# An antibody Fv against an Actinomycetota CMP/dCMP-type deaminase

The starting design is an antibody Fv that sits along a helix of its target, a CMP/dCMP-type deaminase domain-containing protein from Actinomycetota.

Target: MSTAGRAPQRTDWDRYFLNLARETATRSNCVRRQHGSVIVKNRRIRSTGYNGPPSGHPHCSDGGCPRAQSETPSGWAYDACVAIHAEANAILYSSPEEREGATIYITGVPCFGCAKLIANSGIEEVVAEGETYGDWDRVYNFLLNSQVRVRLL

Starting design: VH: EVQLVESGGALVQPGRSLRLSCAASGFTFEDENMHWVRQAPGKGLEWVSGIRVNGGPIGYADSVKGRFTISRDNAKNSLYLQVNSLRAEDTALYYCVKEGIIYDFREKKEILDVYWGQGTLVTVSS VL: DIVMTQFPLSLPVTPGEPASISCRSSQSLHKRGWGNLLDWYLQKPGQSPQLLIYLASNRASGVPDRFSGSGSGTDFTLKISRVEAEDVGVYYCMQSLNGQTFGQGTRLEIK

Predicted starting complex, target first:
Amino acid sequence: MSTAGRAPQRTDWDRYFLNLARETATRSNCVRRQHGSVIVKNRRIRSTGYNGPPSGHPHCSDGGCPRAQSETPSGWAYDACVAIHAEANAILYSSPEEREGATIYITGVPCFGCAKLIANSGIEEVVAEGETYGDWDRVYNFLLNSQVRVRLL
Amino acid sequence: EVQLVESGGALVQPGRSLRLSCAASGFTFEDENMHWVRQAPGKGLEWVSGIRVNGGPIGYADSVKGRFTISRDNAKNSLYLQVNSLRAEDTALYYCVKEGIIYDFREKKEILDVYWGQGTLVTVSS
Amino acid sequence: DIVMTQFPLSLPVTPGEPASISCRSSQSLHKRGWGNLLDWYLQKPGQSPQLLIYLASNRASGVPDRFSGSGSGTDFTLKISRVEAEDVGVYYCMQSLNGQTFGQGTRLEIK
């Protein structure tokens, strides 16, 4: 087993940080969808977040999420979910200095509420993957008009 | 169709205050950046102030800083400019301007959309 | 404070001939991820200004392809390949990197 002198294939930076966001997502207790996010500046992670209930609430896997106990179709009663989105948690648990001029990587496209947080956070770029939704055009344009670049991979 | 209707311009004495308003229709007001731009008679364009979709000011021209305040009320589709301590050099036609980026998903490019109102005249004279 | 300088300030042209207007900024207008934050406007007589070119080189919706923009950093040019009578008015460049600043304007007239 000798591969001395052969350089490994290196993941580009965007894929690398999205993969780290996916690893962060594995800590989520949400029974419907797991999401992760990382805030990056100068190629160093400044904050991480995954979706989950507010501090002190029961976990979704422990019956703390009304949507998880509901037989409601996916997309219905989304407002009944107490979980905080991954990107919101990443922003919340970062300092303003760490996120000024930073890029946020998200395993899904942000909702309008999270886009508003991103727009006022000092973050200058969103890199996201995942499926878009019907109102995504408006959210995309809101971020651009807030001078936040958006890249979908 | 987009409409921007400015109001509140008047003939006033130096040192007085006015509140300029811009009533917007024909688009989703809260999704657009808004600006005030003025043009003194026979002169060029001067940006006065702007306000982002998220409500924070873009900034103010140095000539009006500390005297003018931009604001928006998304519930009323209205843009405002409070103009205080007016001077003769503030005499101008004041335009309300909307600007926004729209991504065209068919052509996969960003399009800047800009619309100007007809303006409201402020005259400062003793 | 970004200063925008246009030249010429007055531009008489013969219909059908090309025209060129220059704009210079006191500092680079390039912003990472966005390009050059330089726009061109036309104000026709008695009208409000209208956008012609944004981000140095993109034509706004409905603007004829005889209008083109070029340049980067501090030096920008608006070209009209073939001037028509409807092109009469005052042309302004505008930076949007830090607030907005308009150039002095270039009055284009048919001679």

Numbering is sequential along each chain. The heavy-chain loops cover the target's helix from D137 to N145, with CDR-H2 also reaching target N120. Light-chain CDR-L1 meets target Q147 and R149 just beyond the helix.

Structures and binding effects alike come from computational prediction, and none is measured. Each mutant is made from and compared with the reference, the best design so far.

## The heavy-chain loops along the helix

The first mutant combines heavy-chain E30→W, N33→D and I101→L. E30 forms a salt bridge with target R138, N33 hydrogen-bonds to the backbone of target N145, and I101 rests against target L144 while its backbone bonds to N145. The result is a large predicted loss, with no reliable placement of the antibody. Removing the salt bridge and a hydrogen-bond donor could both matter, but the mutations cannot be separated.

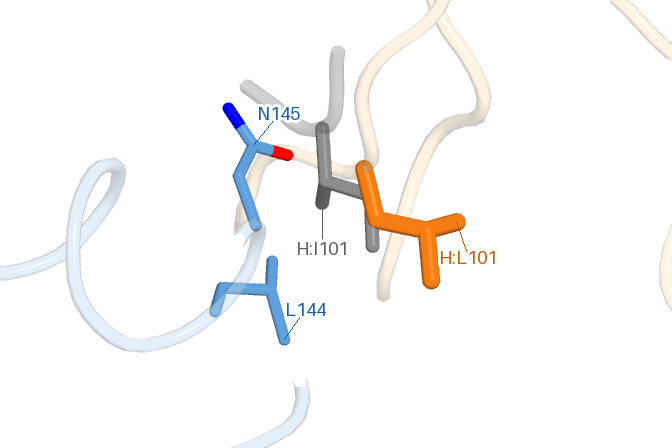
Heavy-chain I101→L beside target L144 and N145, with the old side chain gray, the new one orange and target residues blue. Dashes in these pictures mark polar contacts in a single prediction; the text counts only contacts that most of the models share.

Heavy-chain E30→N alone neutralizes that partner of target R138. It is predicted to impair binding. N30 only grazes the arginine, and heavy-chain N54 loses its hydrogen bond to target N120. A shorter, uncharged side chain probably cannot replace the ion pair.

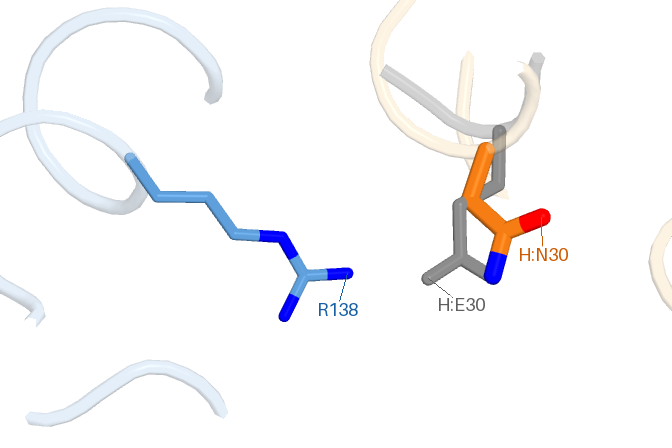
Heavy-chain E30→N beside target R138.

Heavy-chain R52→W replaces a CDR-H2 residue that just brushes target Q147. A large predicted loss follows, and the binding mode becomes uncertain. So faint a contact does not explain this, though a rigid indole may crowd a space that flexible arginine fits.

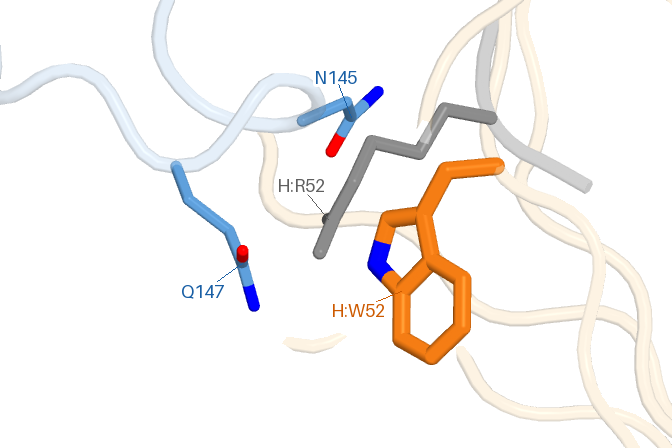
Heavy-chain R52→W near target N145 and Q147.

## CDR-L1 and the neighboring strands

Light-chain G33→L adds a side chain where glycine offers only a backbone hydrogen bond to target R149. This brings a predicted gain, and the mutant becomes the reference. L33 keeps the bond and lies against target E124, E125 and R149, while light-chain R32 gains a salt bridge to E124. Heavy-chain N54 trades its hydrogen bond to target N120 for packing against K116 and F142. Leucine likely helps by covering the nonpolar stems of charged side chains.

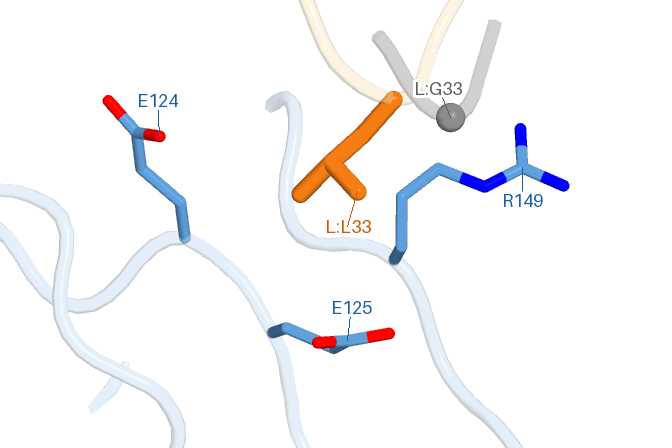
Light-chain G33→L among target E124, E125 and R149.

## The helix face and its flanks

The next mutant carries heavy-chain G100→K and Y103→L with light-chain R32→D. G100 skims target N145, Y103 lies against target Y140 and bonds through its backbone to N141, and R32 engages target E124 and the G101 backbone. Binding is predicted to suffer badly, and no dependable pose emerges. Crowding, a lost aromatic contact and an acid facing E124 are all plausible causes.

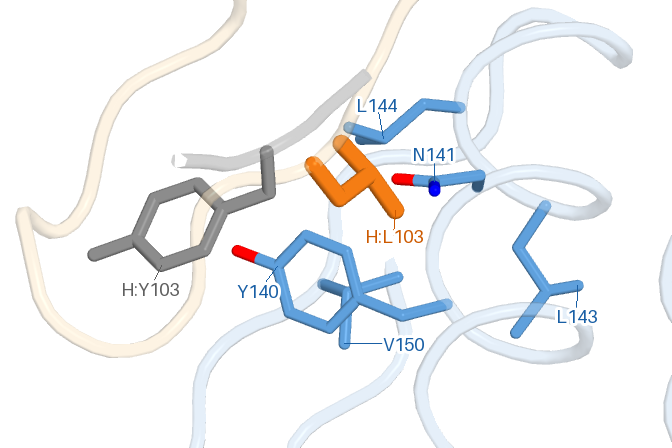
Heavy-chain Y103→L, laid onto the reference pose, near target Y140, N141 and L144.

Heavy-chain V53→G removes a side chain that sits against target F142. The outcome is a predicted loss. Glycine hardly reaches the ring, and heavy-chain D31 loses its backbone hydrogen bond to target N145. Valine seems to supply useful nonpolar filling here.

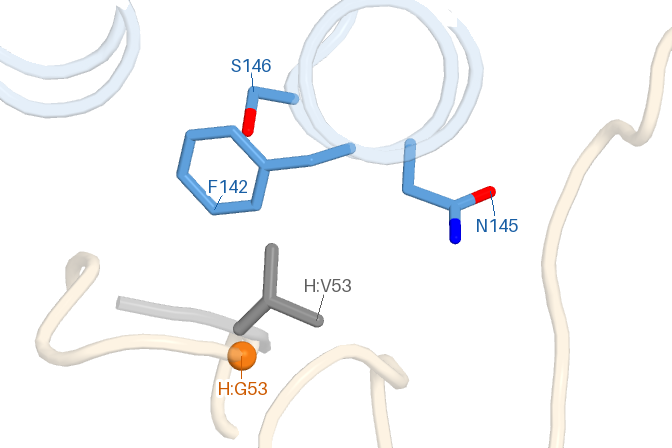
Heavy-chain V53→G near target F142, N145 and S146.

Heavy-chain E110→I replaces a residue that contacts target L144 and forms a salt bridge with target R149. It is predicted to improve binding and is carried forward. I110 touches both only lightly, heavy-chain Y103 gains contact with L144, and light-chain W34 loses contact with target V148. The contacts explain little, but a nonpolar neighbor may suit L144 better than a partly buried charge.

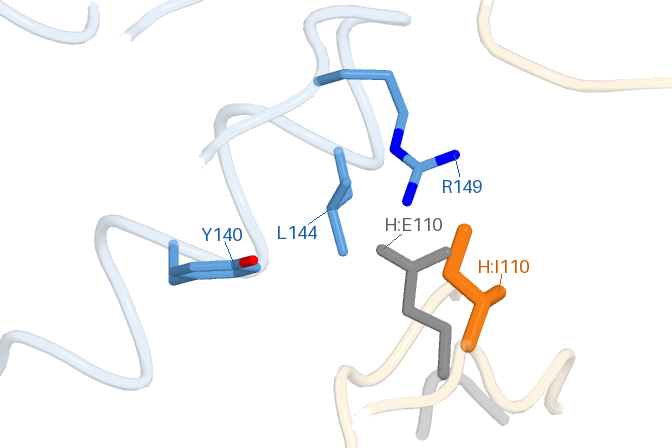
Heavy-chain E110→I near target Y140, L144 and R149.

## CDR-H2 and CDR-H3 around the helix

Heavy-chain R106→K alters a residue with no lasting target contact. Predicted binding is essentially unchanged, so arginine stays. Lysine makes no steady contact either, as expected of a conservative swap away from the interface.

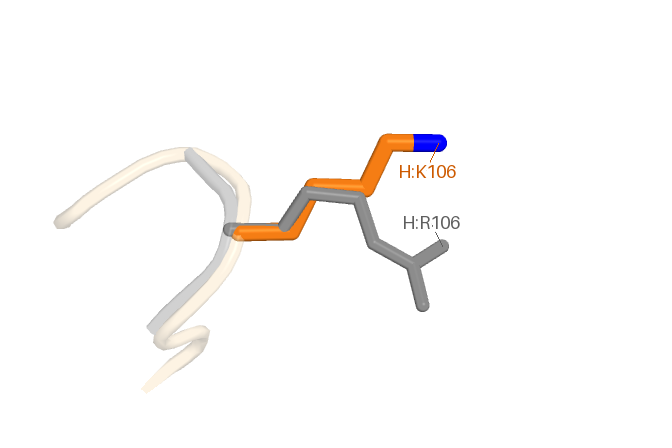
Heavy-chain R106→K, with no target residue close enough to draw.

Heavy-chain N54→D changes a residue that now lies against target K116 and F142, hydrogen-bonds to the K116 backbone, and bonds through its own backbone to target N120. The predicted loss is large, leaving no trustworthy pose. Aspartate cannot donate a side-chain hydrogen bond, and burying its charge may cost more than the nearby lysine repays.

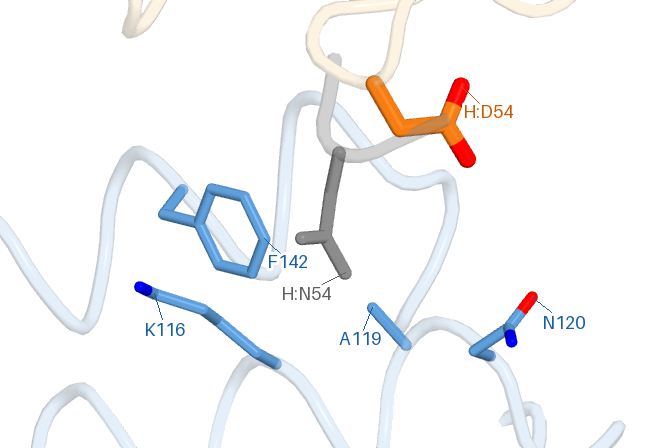
Heavy-chain N54→D among target K116, A119, N120 and F142.

Heavy-chain I102→P replaces a residue in faint contact with target N141. It is predicted to impair binding severely. P102 grazes target N141 and L144, heavy-chain I110 settles against L144, and light-chain L33 loses its packing against target R149. These shifts hardly account for the result. Proline may strain the backbone between heavy-chain I101 and Y103, both of which hydrogen-bond to the helix.

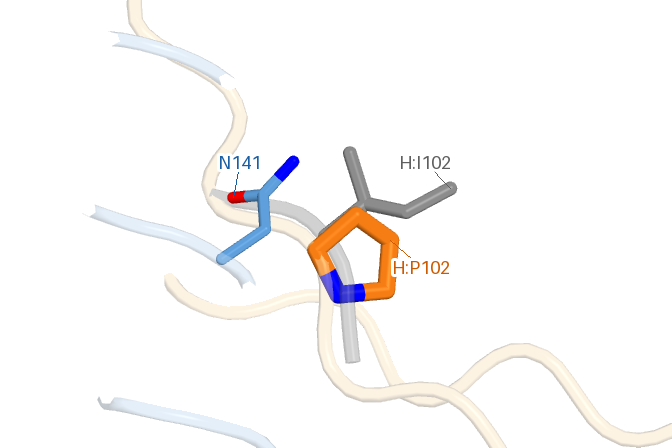
Heavy-chain I102→P beside target N141.

## The nonpolar contacts

Heavy-chain V53→T and F105→Y come together with light-chain W34→Q. V53 meets target F142, N145 and S146, F105 covers target D137 and Y140, and W34 spans target L144, Q147 and R149. This mutant shows a large predicted loss and cannot be placed with confidence. Each mutation makes a packing residue more polar, and the tryptophan loses much surface, but none is tested alone.

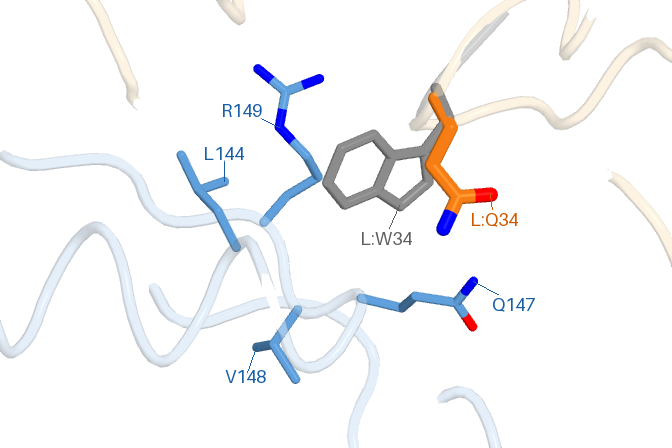
Light-chain W34→Q, laid onto the reference pose, near target L144, Q147, V148 and R149.

Heavy-chain V53→F puts a ring into the same space by target F142, N145 and S146. Predicted binding falls sharply, without a credible pose. Since glycine also does worse than valine, the site probably needs filling but has little spare room.

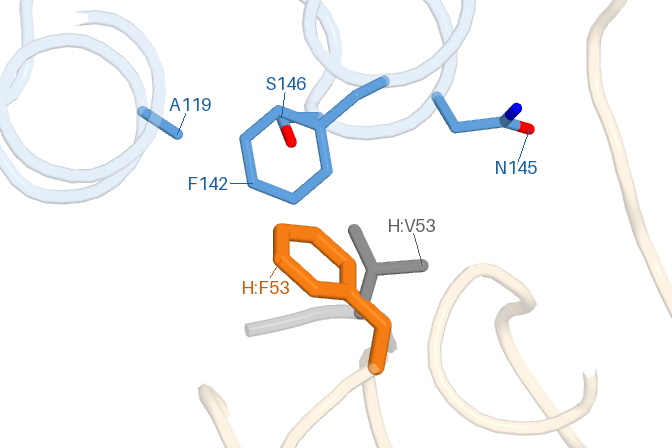
Heavy-chain V53→F among target A119, F142, N145 and S146.

## The CDR-L1 edge and the CDR-H3 core

Light-chain R32→K changes the residue that pairs with target E124 and hydrogen-bonds to the target G101 backbone. The prediction is about level, and the reference stands. Lysine keeps the salt bridge without the hydrogen bond, suggesting that the bond adds little.

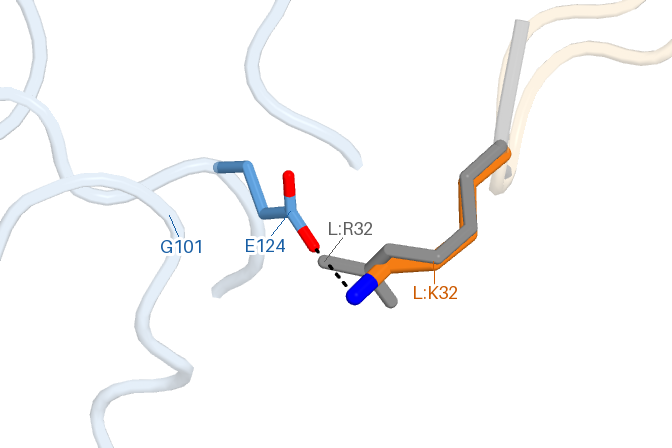
Light-chain R32→K near target G101 and E124.

Another mutant joins heavy-chain E32→N, I101→L and I102→T. E32 has no steady contact, I101 meets target L144 and bonds to N145, and I102 skims target N141. Together they yield a predicted gain and become the reference. N32 remains out of contact, L101 keeps its backbone bond and adds packing against N145, and T102 sits snugly against N141. Heavy-chain N54 shifts from target K116 to A119 and S146, bonding to the A119 backbone, while heavy-chain D31 loses its bond to N145.

A closer fit along the helix may be responsible, though no single mutation can be credited. The presence of I101→L here suggests that the first mutant's loss owes more to its other mutations.

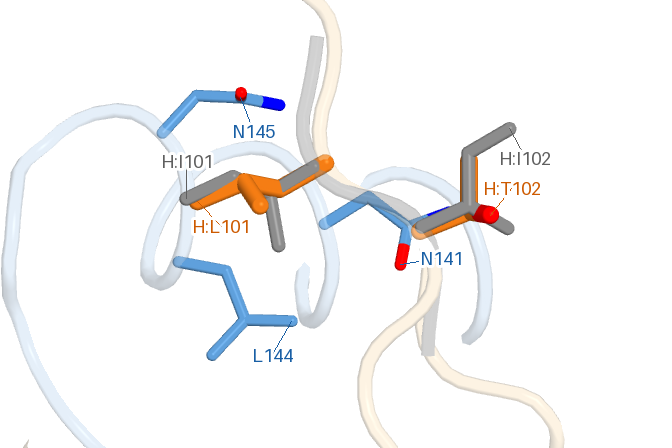
Heavy-chain I101→L and I102→T beside target N141, L144 and N145.

## The light-chain periphery

Light-chain R32→K is tried on this reference, where arginine still engages target G101 and E124. Again there is no appreciable predicted change, and arginine is retained. Lysine holds only the salt bridge, so either positive side chain appears adequate.

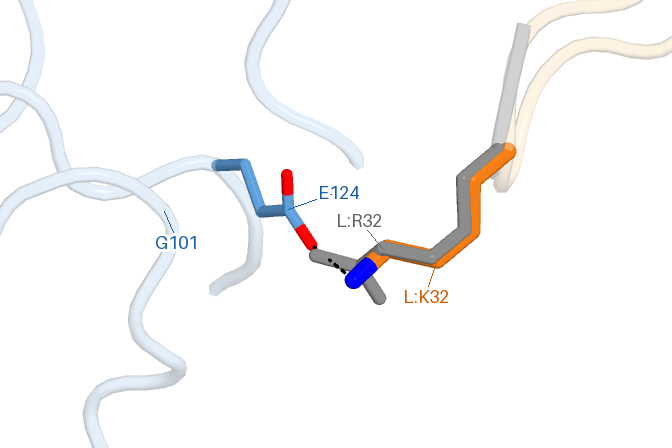
Light-chain R32→K beside target G101 and E124.

Light-chain L97→R adds a charge in CDR-L3, where leucine has no consistent target contact. Its predicted effect is neutral, and it is not kept. Arginine finds no steady partner either, probably because the position lies outside the interface.

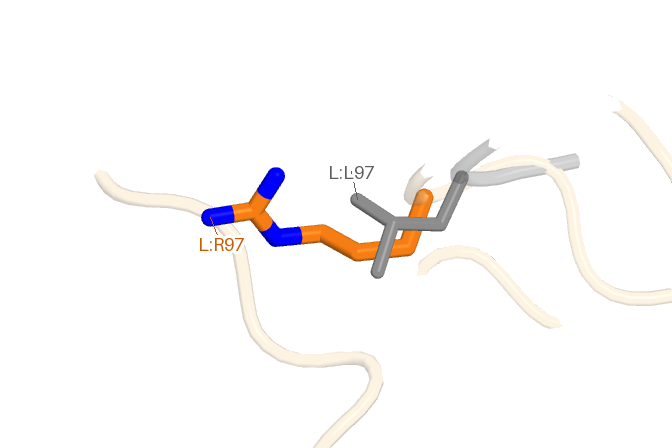
Light-chain L97→R, with no target residue near enough to show.

## What the target wants

The best design carries light-chain G33→L and heavy-chain E32→N, I101→L, I102→T and E110→I, for a large predicted gain over the start and a confidently modelled interface.

Final design: VH: EVQLVESGGALVQPGRSLRLSCAASGFTFEDNNMHWVRQAPGKGLEWVSGIRVNGGPIGYADSVKGRFTISRDNAKNSLYLQVNSLRAEDTALYYCVKEGLTYDFREKKIILDVYWGQGTLVTVSS VL: DIVMTQFPLSLPVTPGEPASISCRSSQSLHKRLWGNLLDWYLQKPGQSPQLLIYLASNRASGVPDRFSGSGSGTDFTLKISRVEAEDVGVYYCMQSLNGQTFGQGTRLEIK

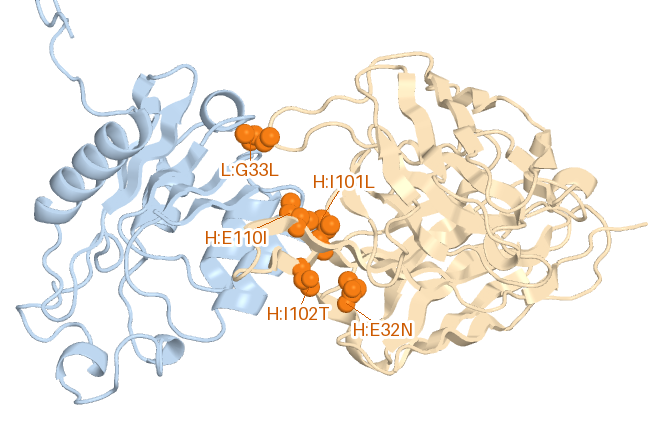
The final complex, with the target pale blue, the binder pale orange and side chains that differ from the start as orange spheres.

The predictions favor nonpolar cover around target L144 and R149, supplied by heavy-chain L101 and I110 and light-chain L33 and W34. Heavy-chain Y103 and F105 provide aromatic cover for target Y140, though they, like W34, are changed only in combinations. Target F142 suits a compact hydrophobe at heavy-chain 53 and a neutral amide at 54. Backbone hydrogen bonds from CDR-H3 to target N141 and N145 persist, with threonine fitting at heavy-chain 102.

At the edges, the predictions favor an acid at heavy-chain 30 for target R138, alongside heavy-chain D31, and arginine or lysine at light-chain 32 for target E124. Target R149 does not appear to need an acidic partner. On the heavy chain, they argue against tryptophan at 52, glycine or phenylalanine at 53, aspartate at 54 and proline at 102.